Side-chain swaps in a nanobody against a bacterial DUF3037 protein

The starting design is a 115-residue nanobody (VHH) that modelling cannot place reliably on its target, a bacterial DUF3037 domain-containing protein. Every structure here, and every verdict on whether binding rises, falls or holds, is computed rather than measured.

Target sequence: MPAPSSYDYAVIRLVPSVERGECINVGVILYCRTRRFLGVLTQLDSQRVLTLAPDIDLDAIREHLDTLMLISSGDPAVGSLSQLSQPERFHWLVSPRSTIIQISPVHSGLCTDPEAALQHLLKTMVPVTSAQAISSRSEYR

Starting binder sequence: QLQLVESGGGLVQAGGSMRLSCAASRNLDYTVTGWHRQAPGKQRELVAKIFTKITKYADSVKGRFTISRDNTKNTVYLQMNSLKVEDTAVYYCAATHLVSGQVYWGQGTQVTVSS

A model of the two together, with the target as the first chain:
């Protein structure tokens, strides 16, 4: 059986008012150096977000989150960021920000399959509203 | 596993318009989709790509071509207006999954612009 690999991860947080610091988890970034894996998955639960910030521009938030996913893959659409190496893109993604999209401290774990670990972390760390909301599927699922 | 099928190519006069379609065999969640083209004797080049509302166009087609995507039909479109002879190429649909990195290609459709 393959030896487990160490990974680093961070949670992506929506912070509608930086001054108040109230936040909702909206995604996960995972980096596994030995397996050359960097991935971002997001889950934007519009019901939870609008409850916290009724006037927020959800489309702008989705575009920001989608850009983070493109950066993780190194897609040329992100311009000069696509020229960075995978570890450099991870460091850029997890850098501290003073915006409404913020990143948690980096944490570590062990996995044998980093893509599966990323999916598991998304499910664990990014809650959705009620059983009814679970059945209604988000835009990112 | 993802299959892409292009349609809508053919012969068109310079200055004319044409719309290409690319049907995907399953949903395009977390997937960047787009169009590349290859003219005779040239390398394949990006024409346009789309992920959600984020688009990118080659400089040579900006303002003339529009990419769009209908996720309910798993279909990507390329509207080509003000066509030029230099737009003559085989056009390929492409898809890249952002997490796995897997790239999928269609078989291509010929677009010929006559003067």
């Amino acid at each position: 059986m393959p030896a487990p690999s160490s990974y680093d991860y961070a949670v992506i947080r929506l912070v509608p008012s930086v001054e108040r610091g109230e936040c909702i988890n909206v995604g996960v970034i995972l980096y596994c150096r030995t397996r050359r894996f960097l991935g971002v998955l997001t889950q934007l639960d519009s019901q939870r977000v609008l409850t916290l910030a009724p006037d927020i521009d959800l489309d702008a938030i989705r575009e920001h989150l989608d850009t983070l996913m493109l950066i993780s893959s190194g897609d040329p659409a992100v311009g000069s960021l696509s020229q960075l190496s995978q570890p450099e893109r991870f460091h850029w993604l997890v850098s501290p920000r003073s915006t409404i999209i913020q990143i948690s401290p980096v944490h570590s774990g062990l996995c044998t399959d980093p893509e599966a670990a990323l999916q598991h972390l998304l499910k664990t760390m990014v809650p959705v509203t009620s059983a009814q909301a679970i059945s209604s599927r988000s835009e990112y699922r | 596993q993802l299959q892409l099928v292009e349609s809508g190519g053919g012969l068109v006069q310079a200055g004319g318009s044409m719309r290409l379609s690319c049907a995907a065999s399953r949903n395009l969640d977390y997937t960047v989709t787009g169009w590349h083209r290859q003219a005779p004797g040239k390398q394949r080049e990006l024409v346009a790509k789309i992920f959600t509302k984020i688009t990118k166009y080659a400089d040579s087609v900006k303002g003339r071509f529009t990419i769009s995507r209908d996720n309910t039909k798993n279909t990507v479109y390329l509207q080509m207006n003000s066509l030029k002879v230099e737009d003559t190429a085989v056009y390929y649909c492409a898809a890249t999954h952002l997490v796995s990195g897997q790239v999928y290609w269609g078989q291509g459709t010929q677009v010929t612009v006559s003067s």

Residues are numbered sequentially along each chain, not by an antibody scheme. Each trial makes one swap in the parent, the best design so far, and is compared with it.

Problem 1. Is the p.Lys53Tyr variant predicted to bind the target more tightly than the parent does?

Solution. No, less tightly. An aromatic ring replaces a positive charge in CDR2. Neither version has a dependable pose, so contacts cannot explain the loss. Lys53 stays.

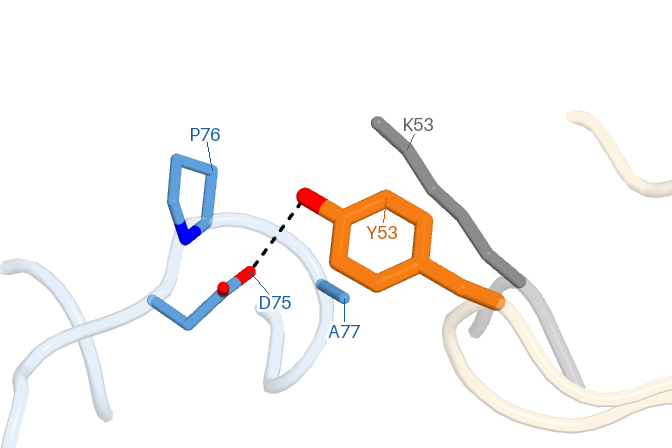
Close-up of p.Lys53Tyr, the old binder laid onto the new pose, with the old side chain gray, the new one orange, and target Asp75, Pro76 and Ala77 blue. Only one of the repeated predictions is pictured each time, with dashes for its possible hydrogen bonds; the text goes by what most predictions agree on, which may be fewer bonds.

Problem 2. Is the p.Tyr30Phe variant expected to bind less or more avidly than the parent?

Solution. Less avidly. The swap removes a hydroxyl from CDR1 and keeps the ring. Placement is uncertain before and after, leaving the cause unknown. Tyr30 stays.

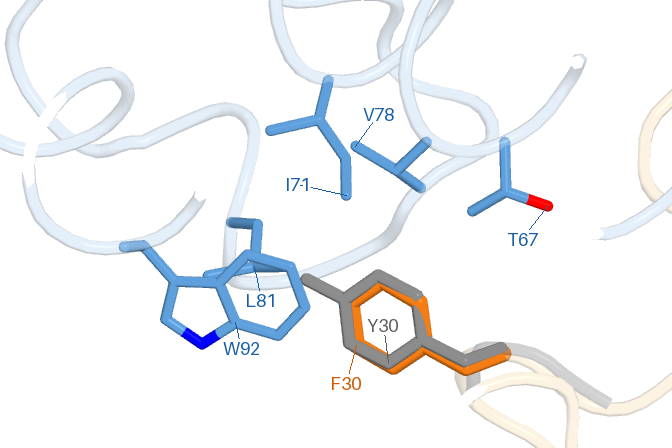
Close-up of p.Tyr30Phe, the old binder laid onto the new pose, with target Thr67, Ile71, Val78, Leu81 and Trp92.

Problem 3. Predict the consequence of p.Lys49Arg for target engagement.

Solution. Stronger engagement is predicted. The binder now has a credible pose, in which Arg49 of CDR2 forms a salt bridge with target Asp75. Lysine is also positive, so the advantage may lie in arginine's reach and its flat guanidinium group, which pairs well with a carboxylate. This variant becomes the parent.

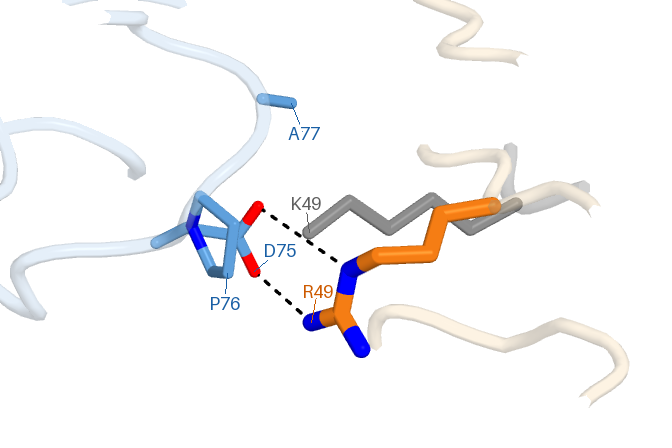
Close-up of p.Lys49Arg with target Asp75, Pro76 and Ala77.

Problem 4. Is p.Lys56Ala good or bad for binding?

Solution. Good: predicted affinity rises. In CDR2, Lys56 rests against target Pro76 and Ala77, whereas alanine touches only Ala77. Elsewhere, binder Leu98 gains contact with target Met69. Removing a long, charged chain that has no salt bridge to the target may let the binder settle better. Ala56 is carried forward.

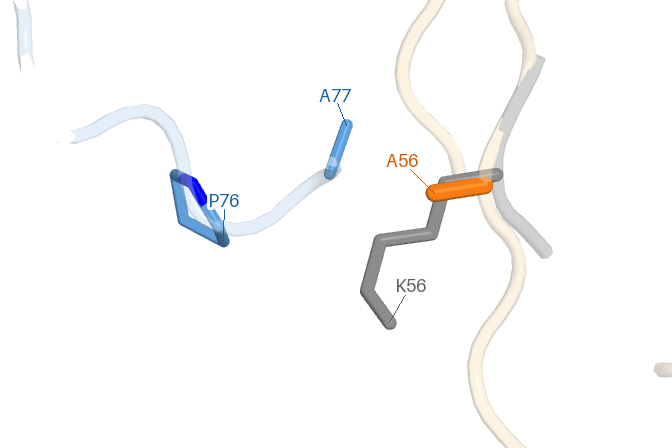
Close-up of p.Lys56Ala with target Pro76 and Ala77.

Problem 5. Explain briefly how p.Ile54His changes binding.

Solution. It severely erodes modelled binding. Ile54 of CDR2 lies along a target helix, against Glu63, Asp66, Thr67 and Leu70. Histidine keeps the last two and hydrogen-bonds to Thr67, but loses the others, while binder Val32 loses its packing against target Asp75. The new bond apparently cannot make up for isoleucine's fit. Ile54 stays.

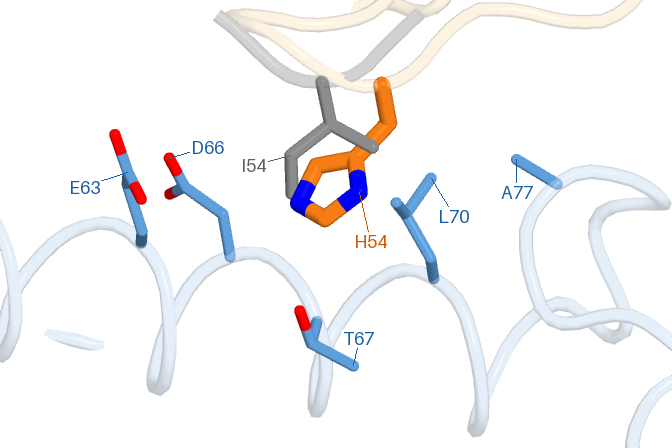
Close-up of p.Ile54His with target Glu63, Asp66, Thr67 and Leu70.

Problem 6. For p.Ile54Val, indicate the direction of any change in binding.

Solution. Steeply downward, as computed. Valine is only one carbon smaller, yet it retains just target Leu70, giving up Glu63, Asp66 and Thr67. Together with the histidine trial, this suggests that the position needs both reach and a suitable aliphatic shape. The parent keeps Ile54.

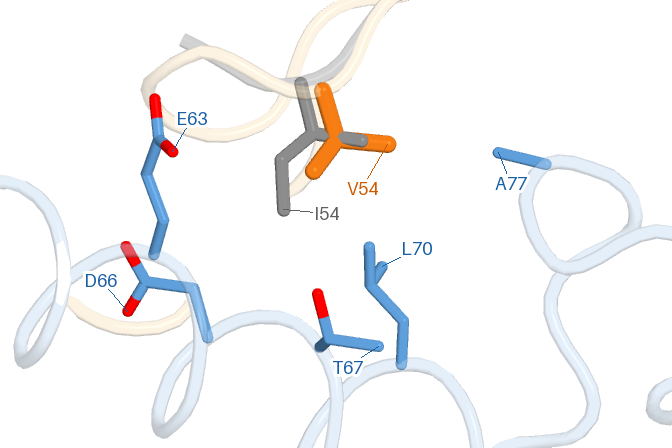
Close-up of p.Ile54Val with target Glu63, Asp66, Thr67 and Leu70.

Problem 7. Is the p.Arg49Tyr variant predicted to bind more tightly than the parent?

Solution. No, far less tightly. Binder Arg49 lies against target Asp75 and Pro76 and pairs with the aspartate's charge. With tyrosine, no reliable pose emerges, plausibly because a neutral ring cannot supply that salt bridge. Arg49 stays.

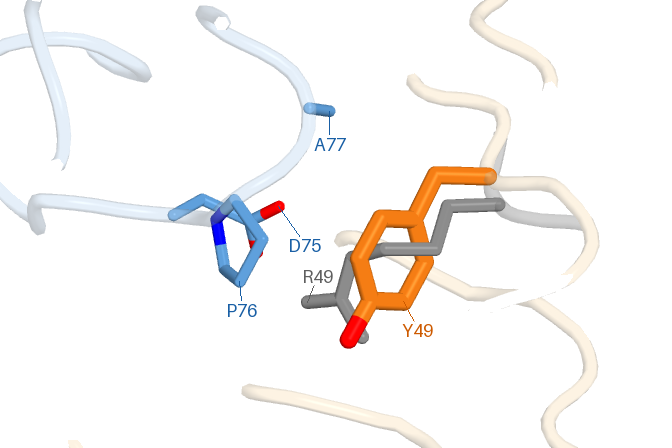
Close-up of p.Arg49Tyr with target Asp75, Pro76 and Ala77.

Problem 8. Would you expect the p.Phe51Asp variant to bind less or more avidly?

Solution. Far less avidly, by prediction. Phe51 of CDR2 covers target Asp66, Met69 and Leu70, whereas the variant cannot be placed with confidence. Aspartate probably both strips away nonpolar packing and brings a like charge toward Asp66. Phe51 stays.

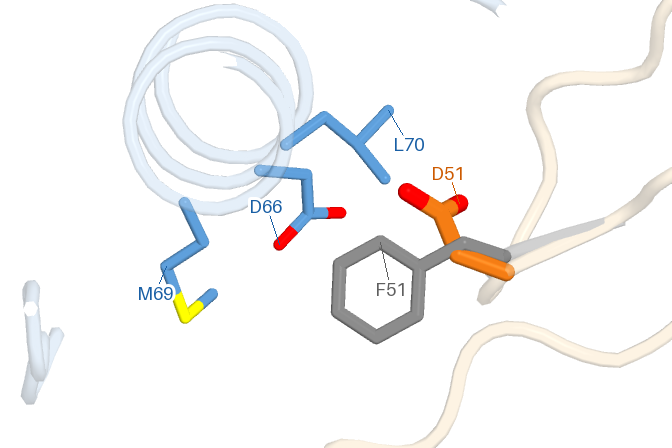
Close-up of p.Phe51Asp, the variant laid onto the earlier design's pose, with target Asp66, Met69 and Leu70.

Problem 9. Predict the consequence of p.Arg49Gly for target engagement.

Solution. Much weaker engagement is expected. Glycine forfeits the salt bridge to target Asp75 and makes no lasting contact. The pose shifts, and binder Ile54, Leu98 and Val99 part from target Glu63, Leu70 and Phe37, respectively. Arg49, which is retained, thus seems to help position the whole interface.

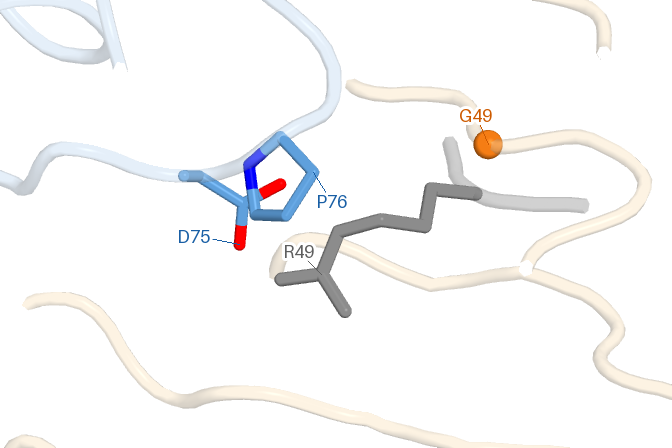
Close-up of p.Arg49Gly with target Asp75 and Pro76.

Problem 10. Is p.Leu98Tyr good or bad for binding?

Solution. Bad: predicted binding drops sharply. Leu98 of CDR3 nestles against target Met69 and Leu70, a nonpolar patch well suited to leucine. Tyrosine leaves the pose uncertain, perhaps because its longer, rigid, polar-tipped side chain does not fit. Leu98 stays.

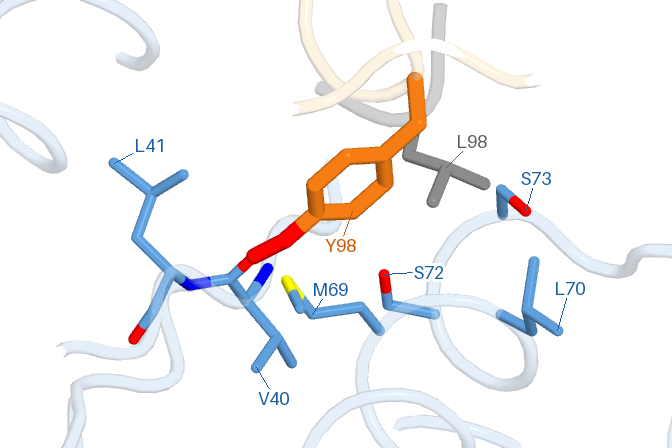
Close-up of p.Leu98Tyr with target Val40, Leu41, Met69, Leu70, Ser72 and Ser73.

Problem 11. Explain briefly how p.Tyr30Leu changes binding.

Solution. It boosts modelled binding. Binder Tyr30 touches target Leu41 and Met69. Leucine keeps only Leu41 here, but binder Val32 gains contact with target Leu70. Since phenylalanine did worse than tyrosine, albeit in an earlier parent, the benefit may come from a smaller, aliphatic shape more than from shedding the hydroxyl. Leu30 is carried forward.

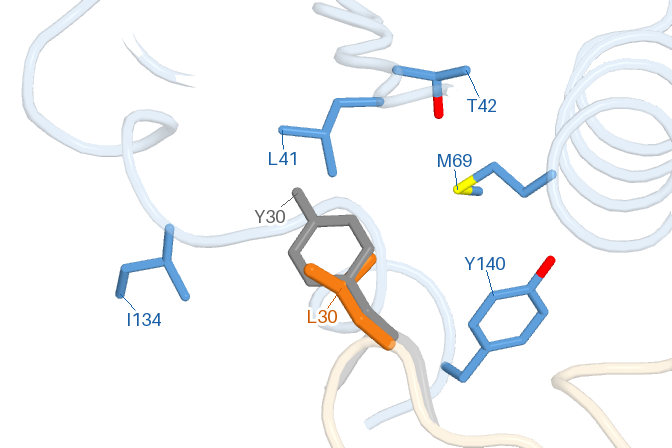
Close-up of p.Tyr30Leu with target Leu41, Thr42, Met69, Ile134 and Tyr140.

Problem 12. For p.Phe51Pro, indicate the direction of any change in binding.

Solution. Downward: computed binding deteriorates greatly. The ring that lies over target Asp66, Met69 and Leu70 is gone, and no trustworthy pose remains. Proline may also distort CDR2, but aspartate's similar result points to the lost ring as a shared cause. Phe51 stays.

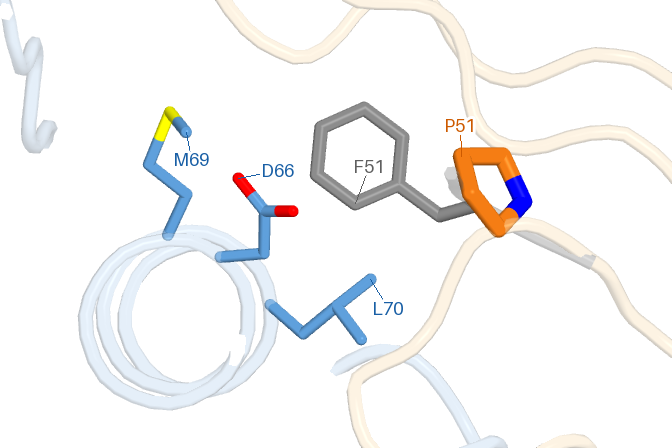
Close-up of p.Phe51Pro, the variant laid onto the earlier design's pose, with target Asp66, Met69 and Leu70.

Problem 13. Is the p.Ser100Thr variant predicted to bind more tightly than the parent?

Solution. No, about as tightly. Either residue at this CDR3 position only grazes target Glu115, so the added methyl group seems to have little to act on. The parent keeps Ser100.

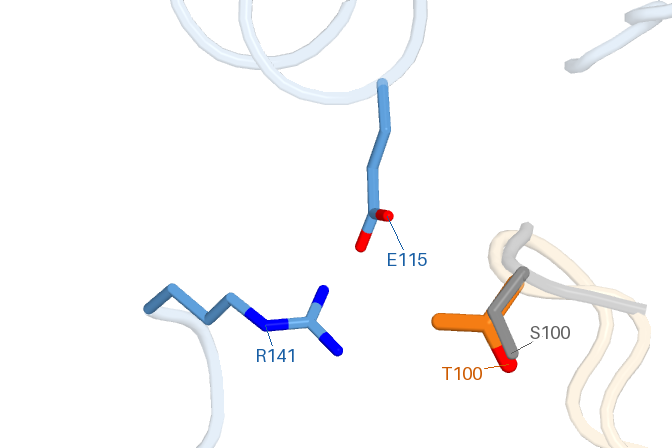
Close-up of p.Ser100Thr with target Glu115 and Arg141.

Problem 14. Is the p.Val32Ala variant expected to bind less or more avidly?

Solution. More avidly. Val32 of CDR1 presses against target Leu70 and Asp75, which alanine scarcely reaches. However, binder Arg49 gains packing against target Asp75 and Ala77, and binder framework residue Leu46 meets target Pro76. The smaller side chain may let this target loop draw closer. Ala32 is carried forward.

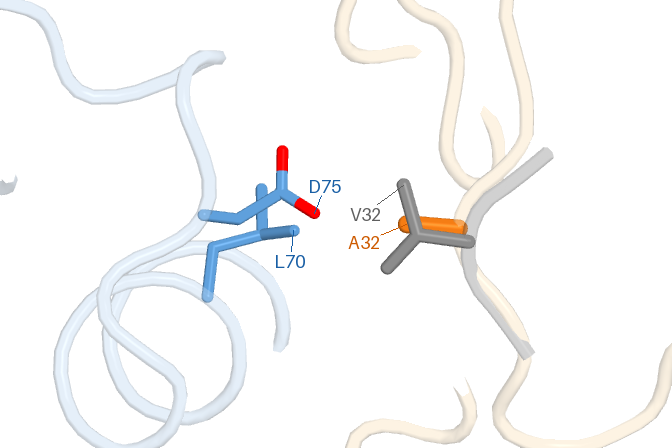
Close-up of p.Val32Ala with target Leu70 and Asp75.

Problem 15. Predict the consequence of p.Arg49His for target engagement.

Solution. Far weaker engagement is predicted. Histidine still touches target Asp75 and hydrogen-bonds to it, but the salt bridge and the contact with target Ala77 disappear. A shorter, mostly neutral side chain appears to be a poor substitute even when it reaches the same partner. Arg49 stays.

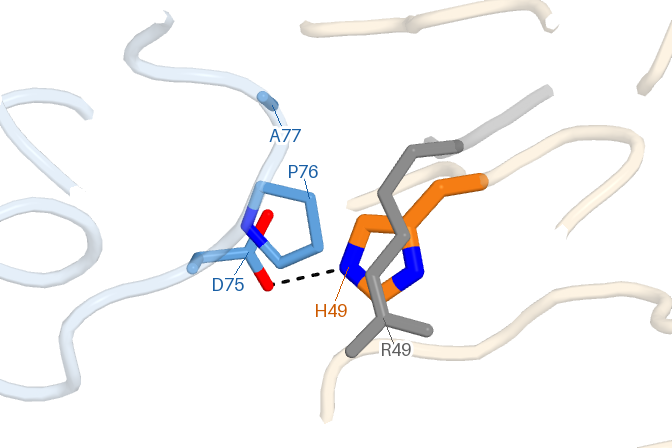
Close-up of p.Arg49His with target Asp75, Pro76 and Ala77.

Problem 16. Now that the parent carries Leu30 and Ala32, is p.Arg49Tyr good or bad for binding?

Solution. Bad: predicted binding again falls steeply. Arginine's salt bridge to target Asp75 and its packing on Asp75 and Ala77 give way to an unresolved pose. The CDR1 swaps do not seem to relieve the dependence on Arg49, which stays.

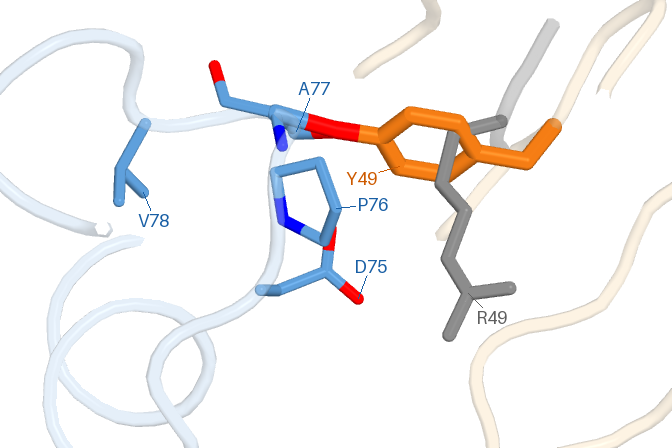
Close-up of p.Arg49Tyr with target Asp75, Pro76, Ala77 and Val78.

Problem 17. Explain briefly how p.Thr96Lys changes binding.

Solution. It leaves modelled binding about as is. Thr96 of CDR3 just brushes target Ser73 and Asp75, while lysine hydrogen-bonds to the backbone and side chain of Ser73. The cost of ordering lysine and drawing it out of water may cancel that gain. Thr96 stays.

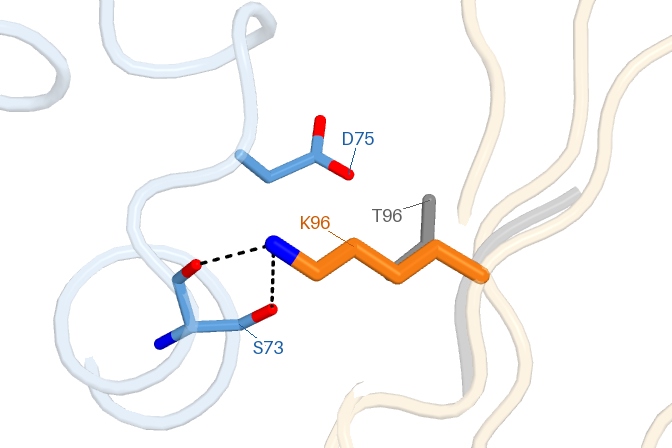
Close-up of p.Thr96Lys with target Ser73 and Asp75.

Problem 18. For p.Val99Ile, indicate the direction of any change in binding.

Solution. No clear change is predicted. Both residues at this CDR3 position sit against target Phe37, Leu41 and Glu115. The site apparently accommodates an extra carbon without rewarding it. Val99 stays.

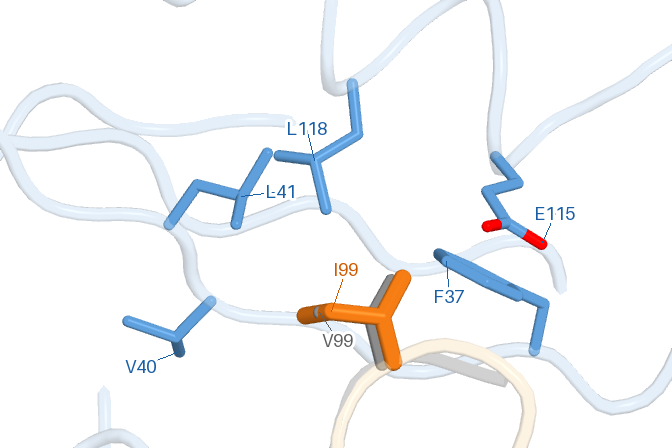
Close-up of p.Val99Ile with target Phe37, Val40, Leu41, Glu115 and Leu118.

The best design overall combines p.Tyr30Leu, p.Val32Ala, p.Lys49Arg and p.Lys56Ala. It ranks far above the start, and its interface is predicted with confidence.

Final binder sequence: QLQLVESGGGLVQAGGSMRLSCAASRNLDLTATGWHRQAPGKQRELVARIFTKITAYADSVKGRFTISRDNTKNTVYLQMNSLKVEDTAVYYCAATHLVSGQVYWGQGTQVTVSS

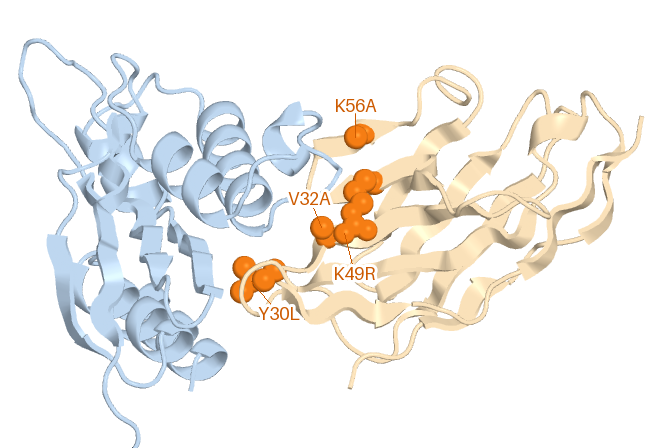
The whole final complex, with the target pale blue, the binder pale orange, and side chains that differ from the start as orange spheres.

The predictions favor a binder that holds both the target's Asp75 loop and the preceding helix. At the loop, they favor arginine at binder position 49 over lysine, histidine, tyrosine and glycine. Along the helix, they favor the binder's aromatic Phe51 and aliphatic Ile54 and Leu98, all converging on target Leu70. Binder Thr52 hydrogen-bonds to target Asp66, though no trial tests it, and binder Lys53 forms a salt bridge with target Asp59.

Around this core, the predictions favor leucine at binder position 30, which meets target Leu41 and Met69 in the final model, valine or isoleucine at 99, and small side chains at 32 and 56. Binder Asp29 lies near the like-charged target Glu139, an untested possible liability. The changes they disfavor most are losing the arginine salt bridge, removing the ring at 51, shortening Ile54 or making it polar, and putting tyrosine at 98. A new hydrogen bond alone is no assurance of better predicted binding.